Substitutions at a nanobody interface with ClpS

A histidine is the landmark of this site on ClpS, the ATP-dependent Clp protease adapter protein from a Chloroflexota bacterium. It sits on a helix carrying leucines and acidic residues, beside a polar loop. All structures and binding outcomes here are predictions, with no experimental measurements behind them.

Target sequence: MVESDVRLEVNREEETSVETERELELVVGPATGDRGRVLLHNDDVTTMDFVVFVLRSVFELSGERAEDVMLAAHLRGIAYVATYPLEEAKYRVGQAHALARAEGFPLTLTIEPED

Starting nanobody (VHH): QVQLVESGGGLVQPGGSLRLSCAASGSISNVYISGWYRQAPGKQRELVAHITRRGSTDYADSVKGRFTISRDNAKNTVYLQMNSLKPEDTAVYYCNEHRRRDGDDTILFSSLEESWGQGTQVTVSS

Predicted complex (target, then binder):
């Protein structure tokens, strides 16, 4: 009964795999490494303050860096946020999307493989 | 309505330098991004450089290492220092700003107001 650690790890990986499939539509480009580059996409509904809040709270950017990233997405439609190990990137993007959807915002981040 | 006035254009030989200025009216606290674009005859307007209110800069590949954008907040003026000029830099140069509207309105991610100057001619010719 104490030896159920293996079962627990398998169950977590299965749960993670299922949730990862729902988020794979947000990954662009071929997956070629174990790290992911998180990208922020512009939209015309989400407020600037909310974008900066997510970048600071979920992606741990400084306030100055968060504003610069937000403005880059405004100018170009898309901007680089940060790079993480791939599973961490998926987790953080999922958190950001959950916060956004709770506020009714269509804010979208994607992950591309690091070269 | 915000007024943007470019100056500093002119005729210069290849390898020369010019400094463009863009003086802006209105409150500098509302400006998020200042930039320079250019348009050569028969071509579309293209980005040259941007600077954010925090000082982060970005440049077109064709001008990196030769052009420098800077901002003087006290004078509400943005500069483009253009060095090692080439004939292909010949164009009308326009400054622009992305600004929040005056007041307390919530600002949407995509809704900064864009303002443009009238342009200043740069001609690089031997």
């Amino acid at each position: 009964m104490v030896e159920s650690d293996v079962r627990l790890e398998v169950n977590r990986e299965e749960e993670t795999s299922v949730e990862t499939e729902r988020e794979l539509e947000l990954v662009v480009g071929p997956a070629t490494g174990d790290r992911g580059r998180v990208l922020l996409h512009n939209d015309d509904v989400t407020t600037m303050d909310f974008v900066v809040f997510v970048l600071r709270s979920v992606f741990e950017l400084s306030g100055e860096r968060a504003e610069d990233v937000m403005l880059a997405a405004h100018l170009r439609g898309i901007a680089y946020v940060a790079t993480y190990p791939l599973e961490e990137a998926k987790y953080r993007v999922g958190q950001a999307h959950a916060l956004a959807r709770a506020e009714g915002f269509p804010l979208t981040l994607t992950i591309e493989p690091e070269d | 309505q915000v007024q943007l006035v470019e100056s500093g254009g002119g005729l210069v030989q290849p390898g020369g330098s010019l400094r463009l200025s863009c003086a802006a009216s209105g409150s500098i606290s509302n400006v998020y991004i200042s930039g320079w674009y250019r348009q050569a005859p028969g071509k579309q307007r293209e980005l040259v450089a941007h600077i954010t209110r925090r000082g982060s800069t970005d440049y077109a590949d064709s001008v990196k290492g030769r052009f420098t954008i800077s901002r003087d907040n006290a004078k509400n003026t943005v500069y483009l220092q253009m060095n090692s000029l080439k004939p292909e830099d010949t164009a009308v140069y326009y400054c622009n700003e992305h600004r929040r509207r005056d007041g307390d309105d919530t600002i949407l991610f995509s809704s900064l107001e864009e303002s443009w100057g009238q342009g200043t001619q740069v001609t690089v010719s031997s």

Numbering is sequential along each chain, and residues belong to the binder unless marked as the target's. In the starting model, CDR1 lay against target L71 and L75, while CDR2 paired charges with target E67 and R76. CDR3 reached target H74 and the loop from target N42 to T47.

1. The binding prediction for H98T was a loss against the starting design. In CDR3, H98 had hydrogen-bonded to target H74 and rested against target L75. The variant could not be placed reliably, so its contacts are unknown, but threonine may be too short to span that gap.

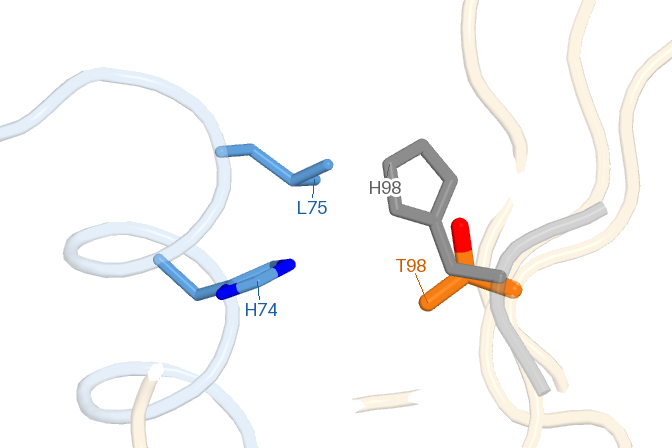
H98T beside target H74 and L75, with the old side chain in gray, the new one in orange and target residues in blue. Only one of the repeated predictions is pictured each time, with dashes for its possible hydrogen bonds; the text goes by what most predictions agree on, which may be fewer bonds.

2. After R53D+F109S, predicted affinity fell below that of the start. R53 in CDR2 had formed a salt bridge with target E67, and F109 in CDR3 had nestled among target residues including L40, V51 and M70. No dependable binding geometry emerged. Charge repulsion and an emptied hydrophobic pocket are both plausible causes.

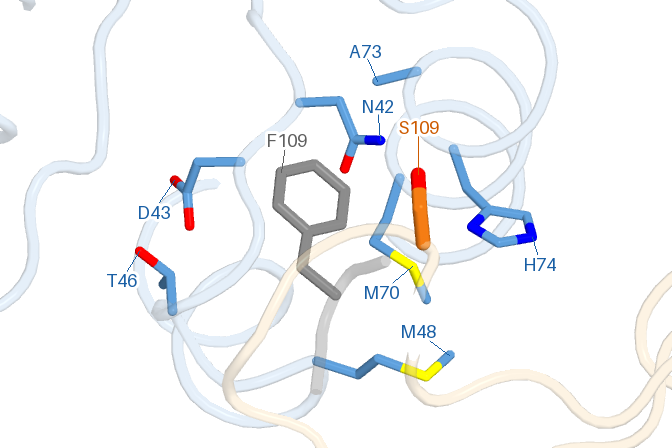
F109S, with the variant laid onto the earlier design's pose, among target N42, D43, T46, M48, M70, A73 and H74.

3. Computed against the start, S56G+F109Y came out negative for binding. Glycine removed the CDR2 hydroxyl that had bonded to target D68, while tyrosine added a hydroxyl to a ring in largely nonpolar surroundings. Either could have hurt, and the modelled complex was too uncertain to say which.

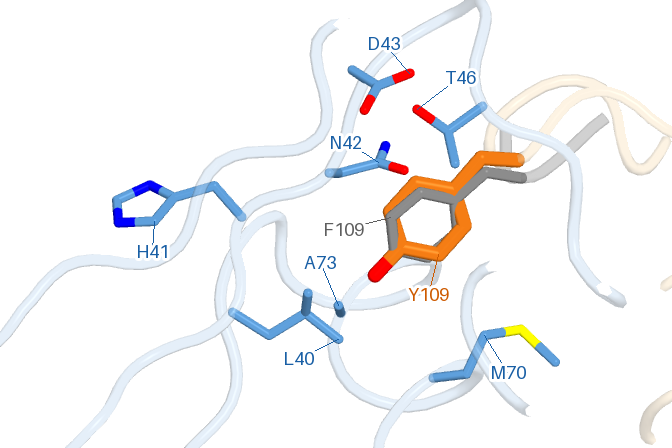
F109Y among target L40, H41, N42, D43, T46, M70 and A73.

4. The R54N+L108G variant, built from the start, was predicted to be a far stronger binder and became the best design so far. In CDR2, N54 exchanged arginine's salt bridge with target E67 for hydrogen bonds to target E67 and D68, keeping contact with target E64. Position 108 in CDR3 only grazed the target loop before and after. Nearby, Y32 gained contact with target E67, although I107 lost its backbone bond to target M48. A compact amide may fit the helix better, and glycine may relax CDR3, but neither effect was isolated.

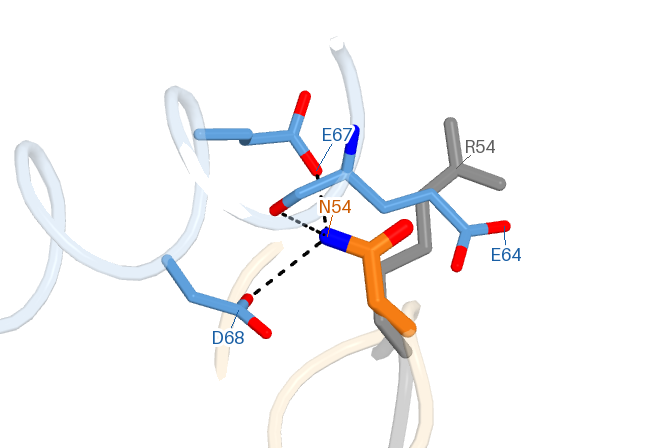
R54N beside target E64, E67 and D68.

5. The predicted affinity with D105E roughly equalled that of the best design so far, and the substitution was not kept. D105 in CDR3 had only brushed target T47. The longer glutamate approached the like charge of target D49, apparently at little cost at this edge of the interface.

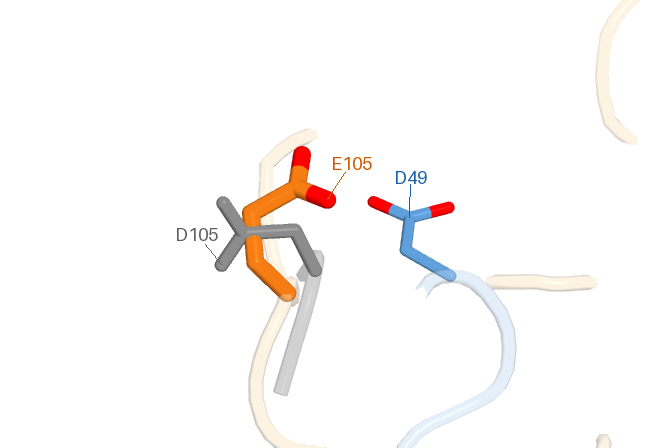
D105E near target D49.

6. For T52R, the binding prediction was a large loss against variant 4. T52 in CDR2 had hydrogen-bonded to target D68 and packed against target D68 and L71. Arginine touched both and formed a salt bridge with the aspartate, but N54 lost its bond to target E67. The extra bulk probably disturbed a close fit.

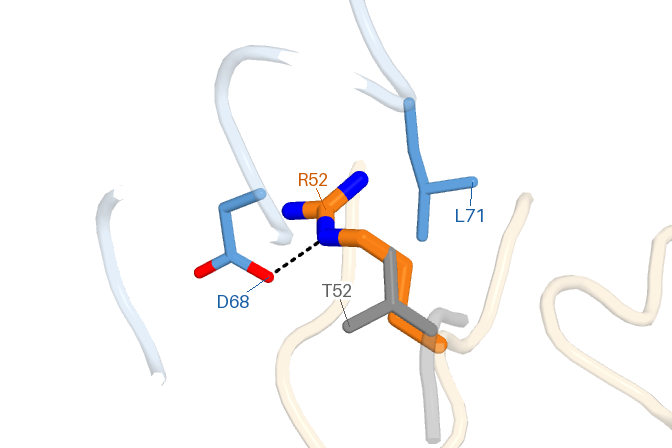
T52R beside target D68 and L71.

7. After I33L, modelled affinity dropped far below that of variant 4. I33 in CDR1 had touched both target L71 and L75, whereas leucine reached only the latter. N54 also lost its bond to target D68. Both side chains are hydrophobic, so branching close to the backbone seems to matter here.

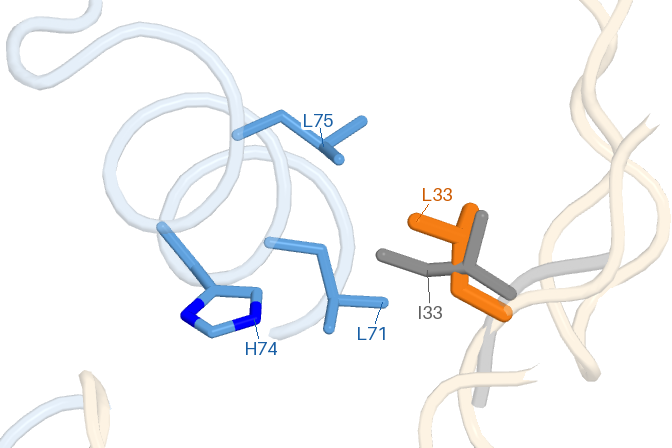
I33L beside target L71, H74 and L75.

8. Computed against variant 4, G108H was negative for binding. Where glycine had skimmed the loop, histidine packed against target D44 and V45 and bonded to the latter's backbone. I107 recovered its bond to target M48, but S110 lost bonds to the backbone of target D43 and D44. A large side chain here may shift the neighboring stretch of CDR3 unfavorably.

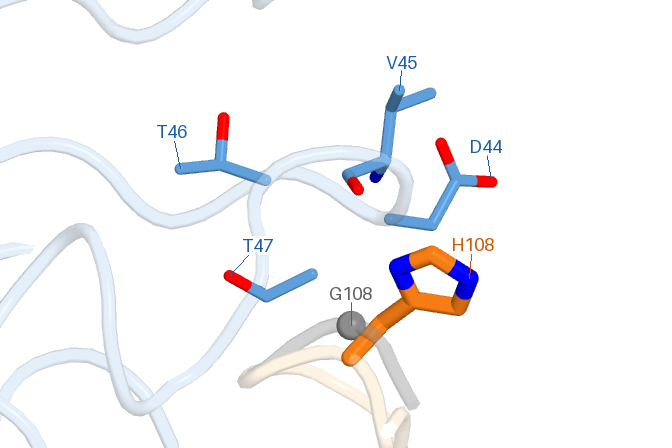
G108H along target D44, V45, T46 and T47.

9. Built from variant 4, Y32H+T106Y was predicted to be a much weaker binder. In CDR1, H32 kept tyrosine's contacts with target M48 and L71 but no longer reached target E67. In CDR3, Y106 settled against target T47, which threonine had hardly met. The smaller ring at 32 is a reasonable suspect, though the two effects cannot be separated.

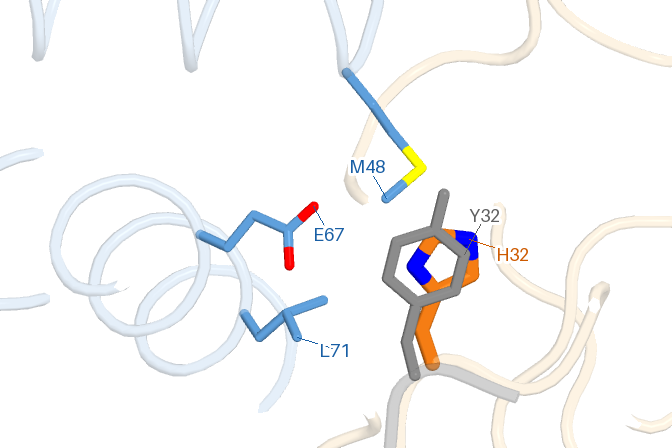
Y32H beside target M48, E67 and L71.

10. The affinity expected from Y32R+L112F trailed far behind that of variant 4. Y32 had covered target M48, E67 and L71, and L112 in CDR3 had lain against target M48 and H74. With no trustworthy placement for the variant, one can only infer that a charge at 32, a bulkier ring at 112, or both suited this patch poorly.

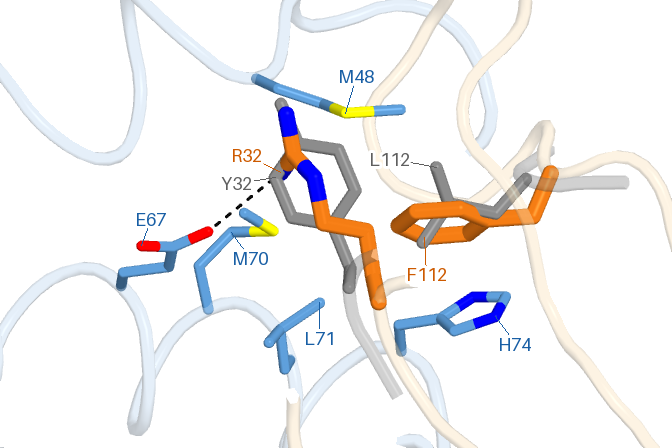
Y32R+L112F among target M48, E67, M70, L71 and H74.

11. The computed call for T52P was a large loss in binding against variant 4. Proline gave up threonine's hydrogen bond and packing with target D68 and scarcely reached target L71. Together with the arginine result, this suggests that position 52 needs a small side chain able to donate a hydrogen bond.

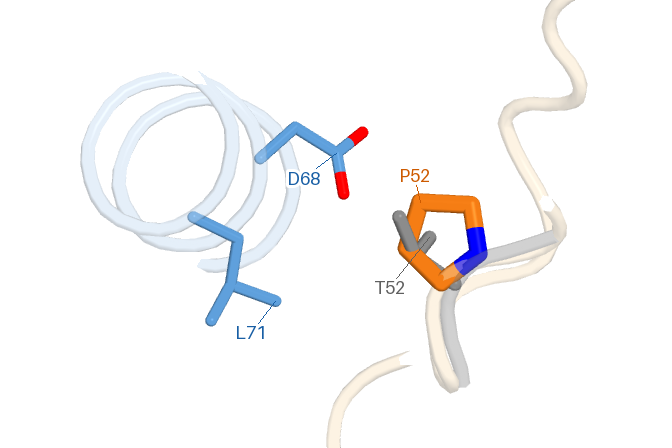
T52P beside target D68 and L71.

12. After I33V+S110R, predicted affinity was about level with variant 4, which remained the best design so far. Valine, branched like isoleucine, held on to both target L71 and L75. In CDR3, R110 kept the backbone pairing with target D43, lost serine's other bonds to target D43 and D44, and bonded through its backbone to target N42 and H74. Both substitutions looked tolerable, although opposing effects could have cancelled.

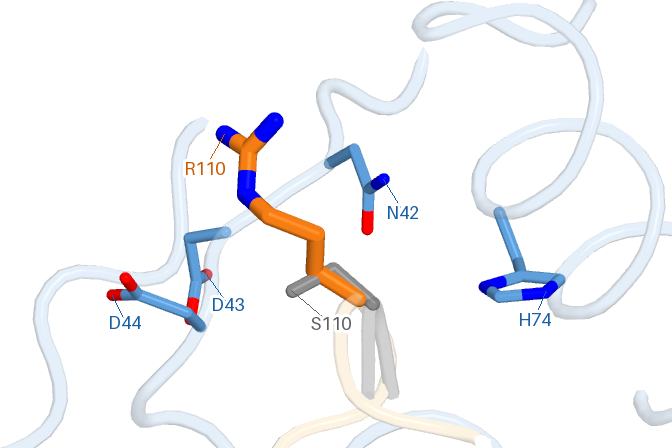
S110R beside target N42, D43, D44 and H74.

13. Computed against variant 4, N54M+T106F was strongly negative for binding. Methionine lay against target E64 and E67 but lacked asparagine's hydrogen bonds to target E67 and D68. F106, like threonine, made only glancing contact with target T47. The missing polar bonds are the likelier cause, though a cost from the ring at 106 cannot be excluded.

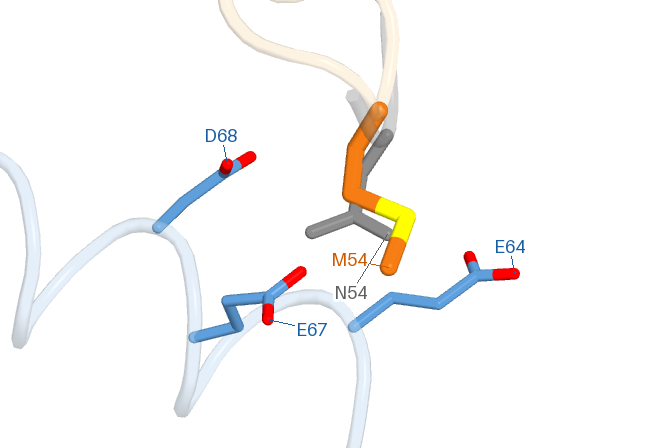
N54M beside target E64, E67 and D68.

14. The Y32S variant was modelled as a far weaker binder than its parent, variant 4. Serine left target M48 and E67 and just grazed target L71. R53 and N54 also lost their salt bridge and hydrogen bond to target E67. This single substitution suggests that the tyrosine both covers the surface and steadies the adjacent CDR2 contacts.

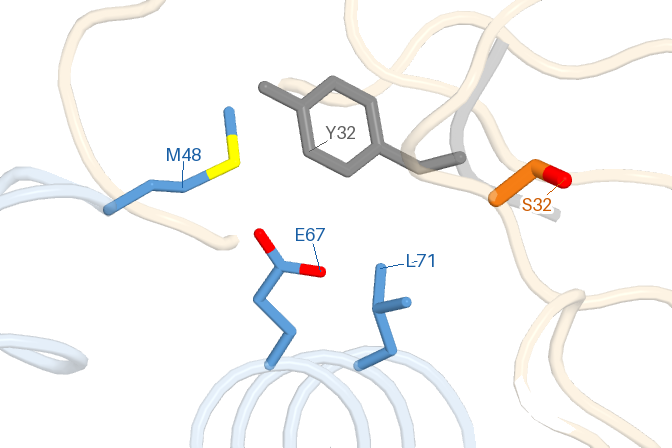
Y32S beside target M48, E67 and L71.

15. The predicted affinity with R100H+F109M trailed that of variant 4. R100 in CDR3 had only skirted target M48 and D49, and histidine found no consistent partner. M109 preserved the backbone bonds to target T46 and H74 but lost phenylalanine's packing against target T46, M48 and L107. A flexible chain probably fills the pocket less well, though R100H may have contributed.

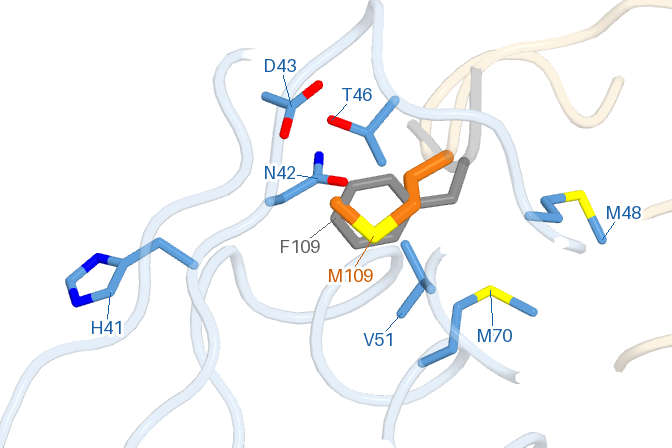
F109M among target H41, N42, D43, T46, M48, V51 and M70.

16. The binding prediction for S110G was a large gain over variant 4, and the substitution was kept. Glycine shed serine's side-chain bonds to target D43 and D44, retained the backbone pairing with target D43, and added a backbone bond to target N42. R110 had made that bond too, so the contacts alone do not explain the gain. Glycine may allow a backbone shape that strains other residues.

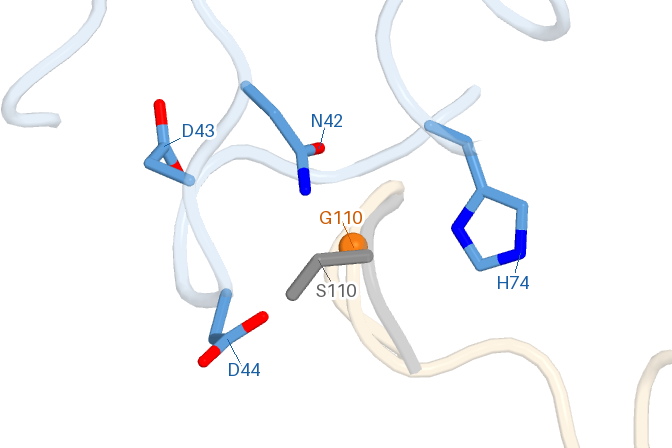
S110G beside target N42, D43, D44 and H74.

The best design overall carried R54N+L108G+S110G. It had a confidently modelled interface and was predicted to bind far better than the start.

Final sequence: QVQLVESGGGLVQPGGSLRLSCAASGSISNVYISGWYRQAPGKQRELVAHITRNGSTDYADSVKGRFTISRDNAKNTVYLQMNSLKPEDTAVYYCNEHRRRDGDDTIGFGSLEESWGQGTQVTVSS

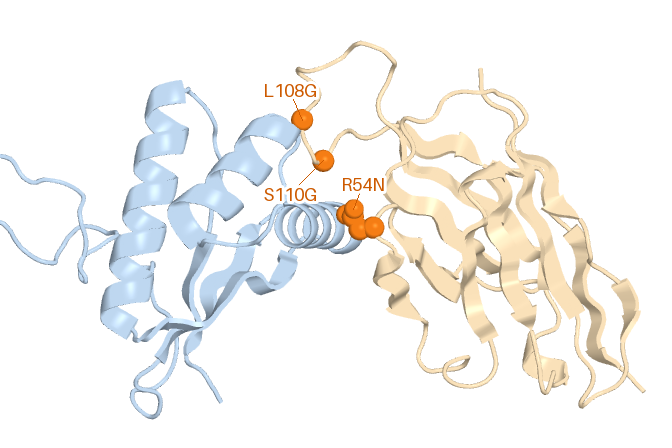
The whole final complex, with the target in pale blue, the binder in pale orange and the side chains changed by R54N+L108G+S110G as orange spheres.

Along the target helix, the predictions favor tyrosine at 32 and a beta-branched hydrophobic residue at 33 over target L71 and L75, with H98 bonding to target H74. Facing target E67 and D68, they favor compact hydrogen-bonding side chains, T52 and N54. The salt bridges from R53 to target E67 and from D58 to target R76 persisted, though neither was tested alone.

In CDR3, the predictions favor phenylalanine at 109 in the pocket by target V51 and M70, flanked by glycines, with the binder's backbone bonding to target N42, D43, T46 and M48. The evidence for glycine is most direct at 110. They argue against shrinking Y32 or H98, against leucine at 33, arginine or proline at 52 and histidine at 108, and, from paired substitutions only, against replacing F109 or making 54 nonpolar. An added salt bridge or extra packing did not by itself improve predicted binding, so check what each substitution does to its neighbors' contacts.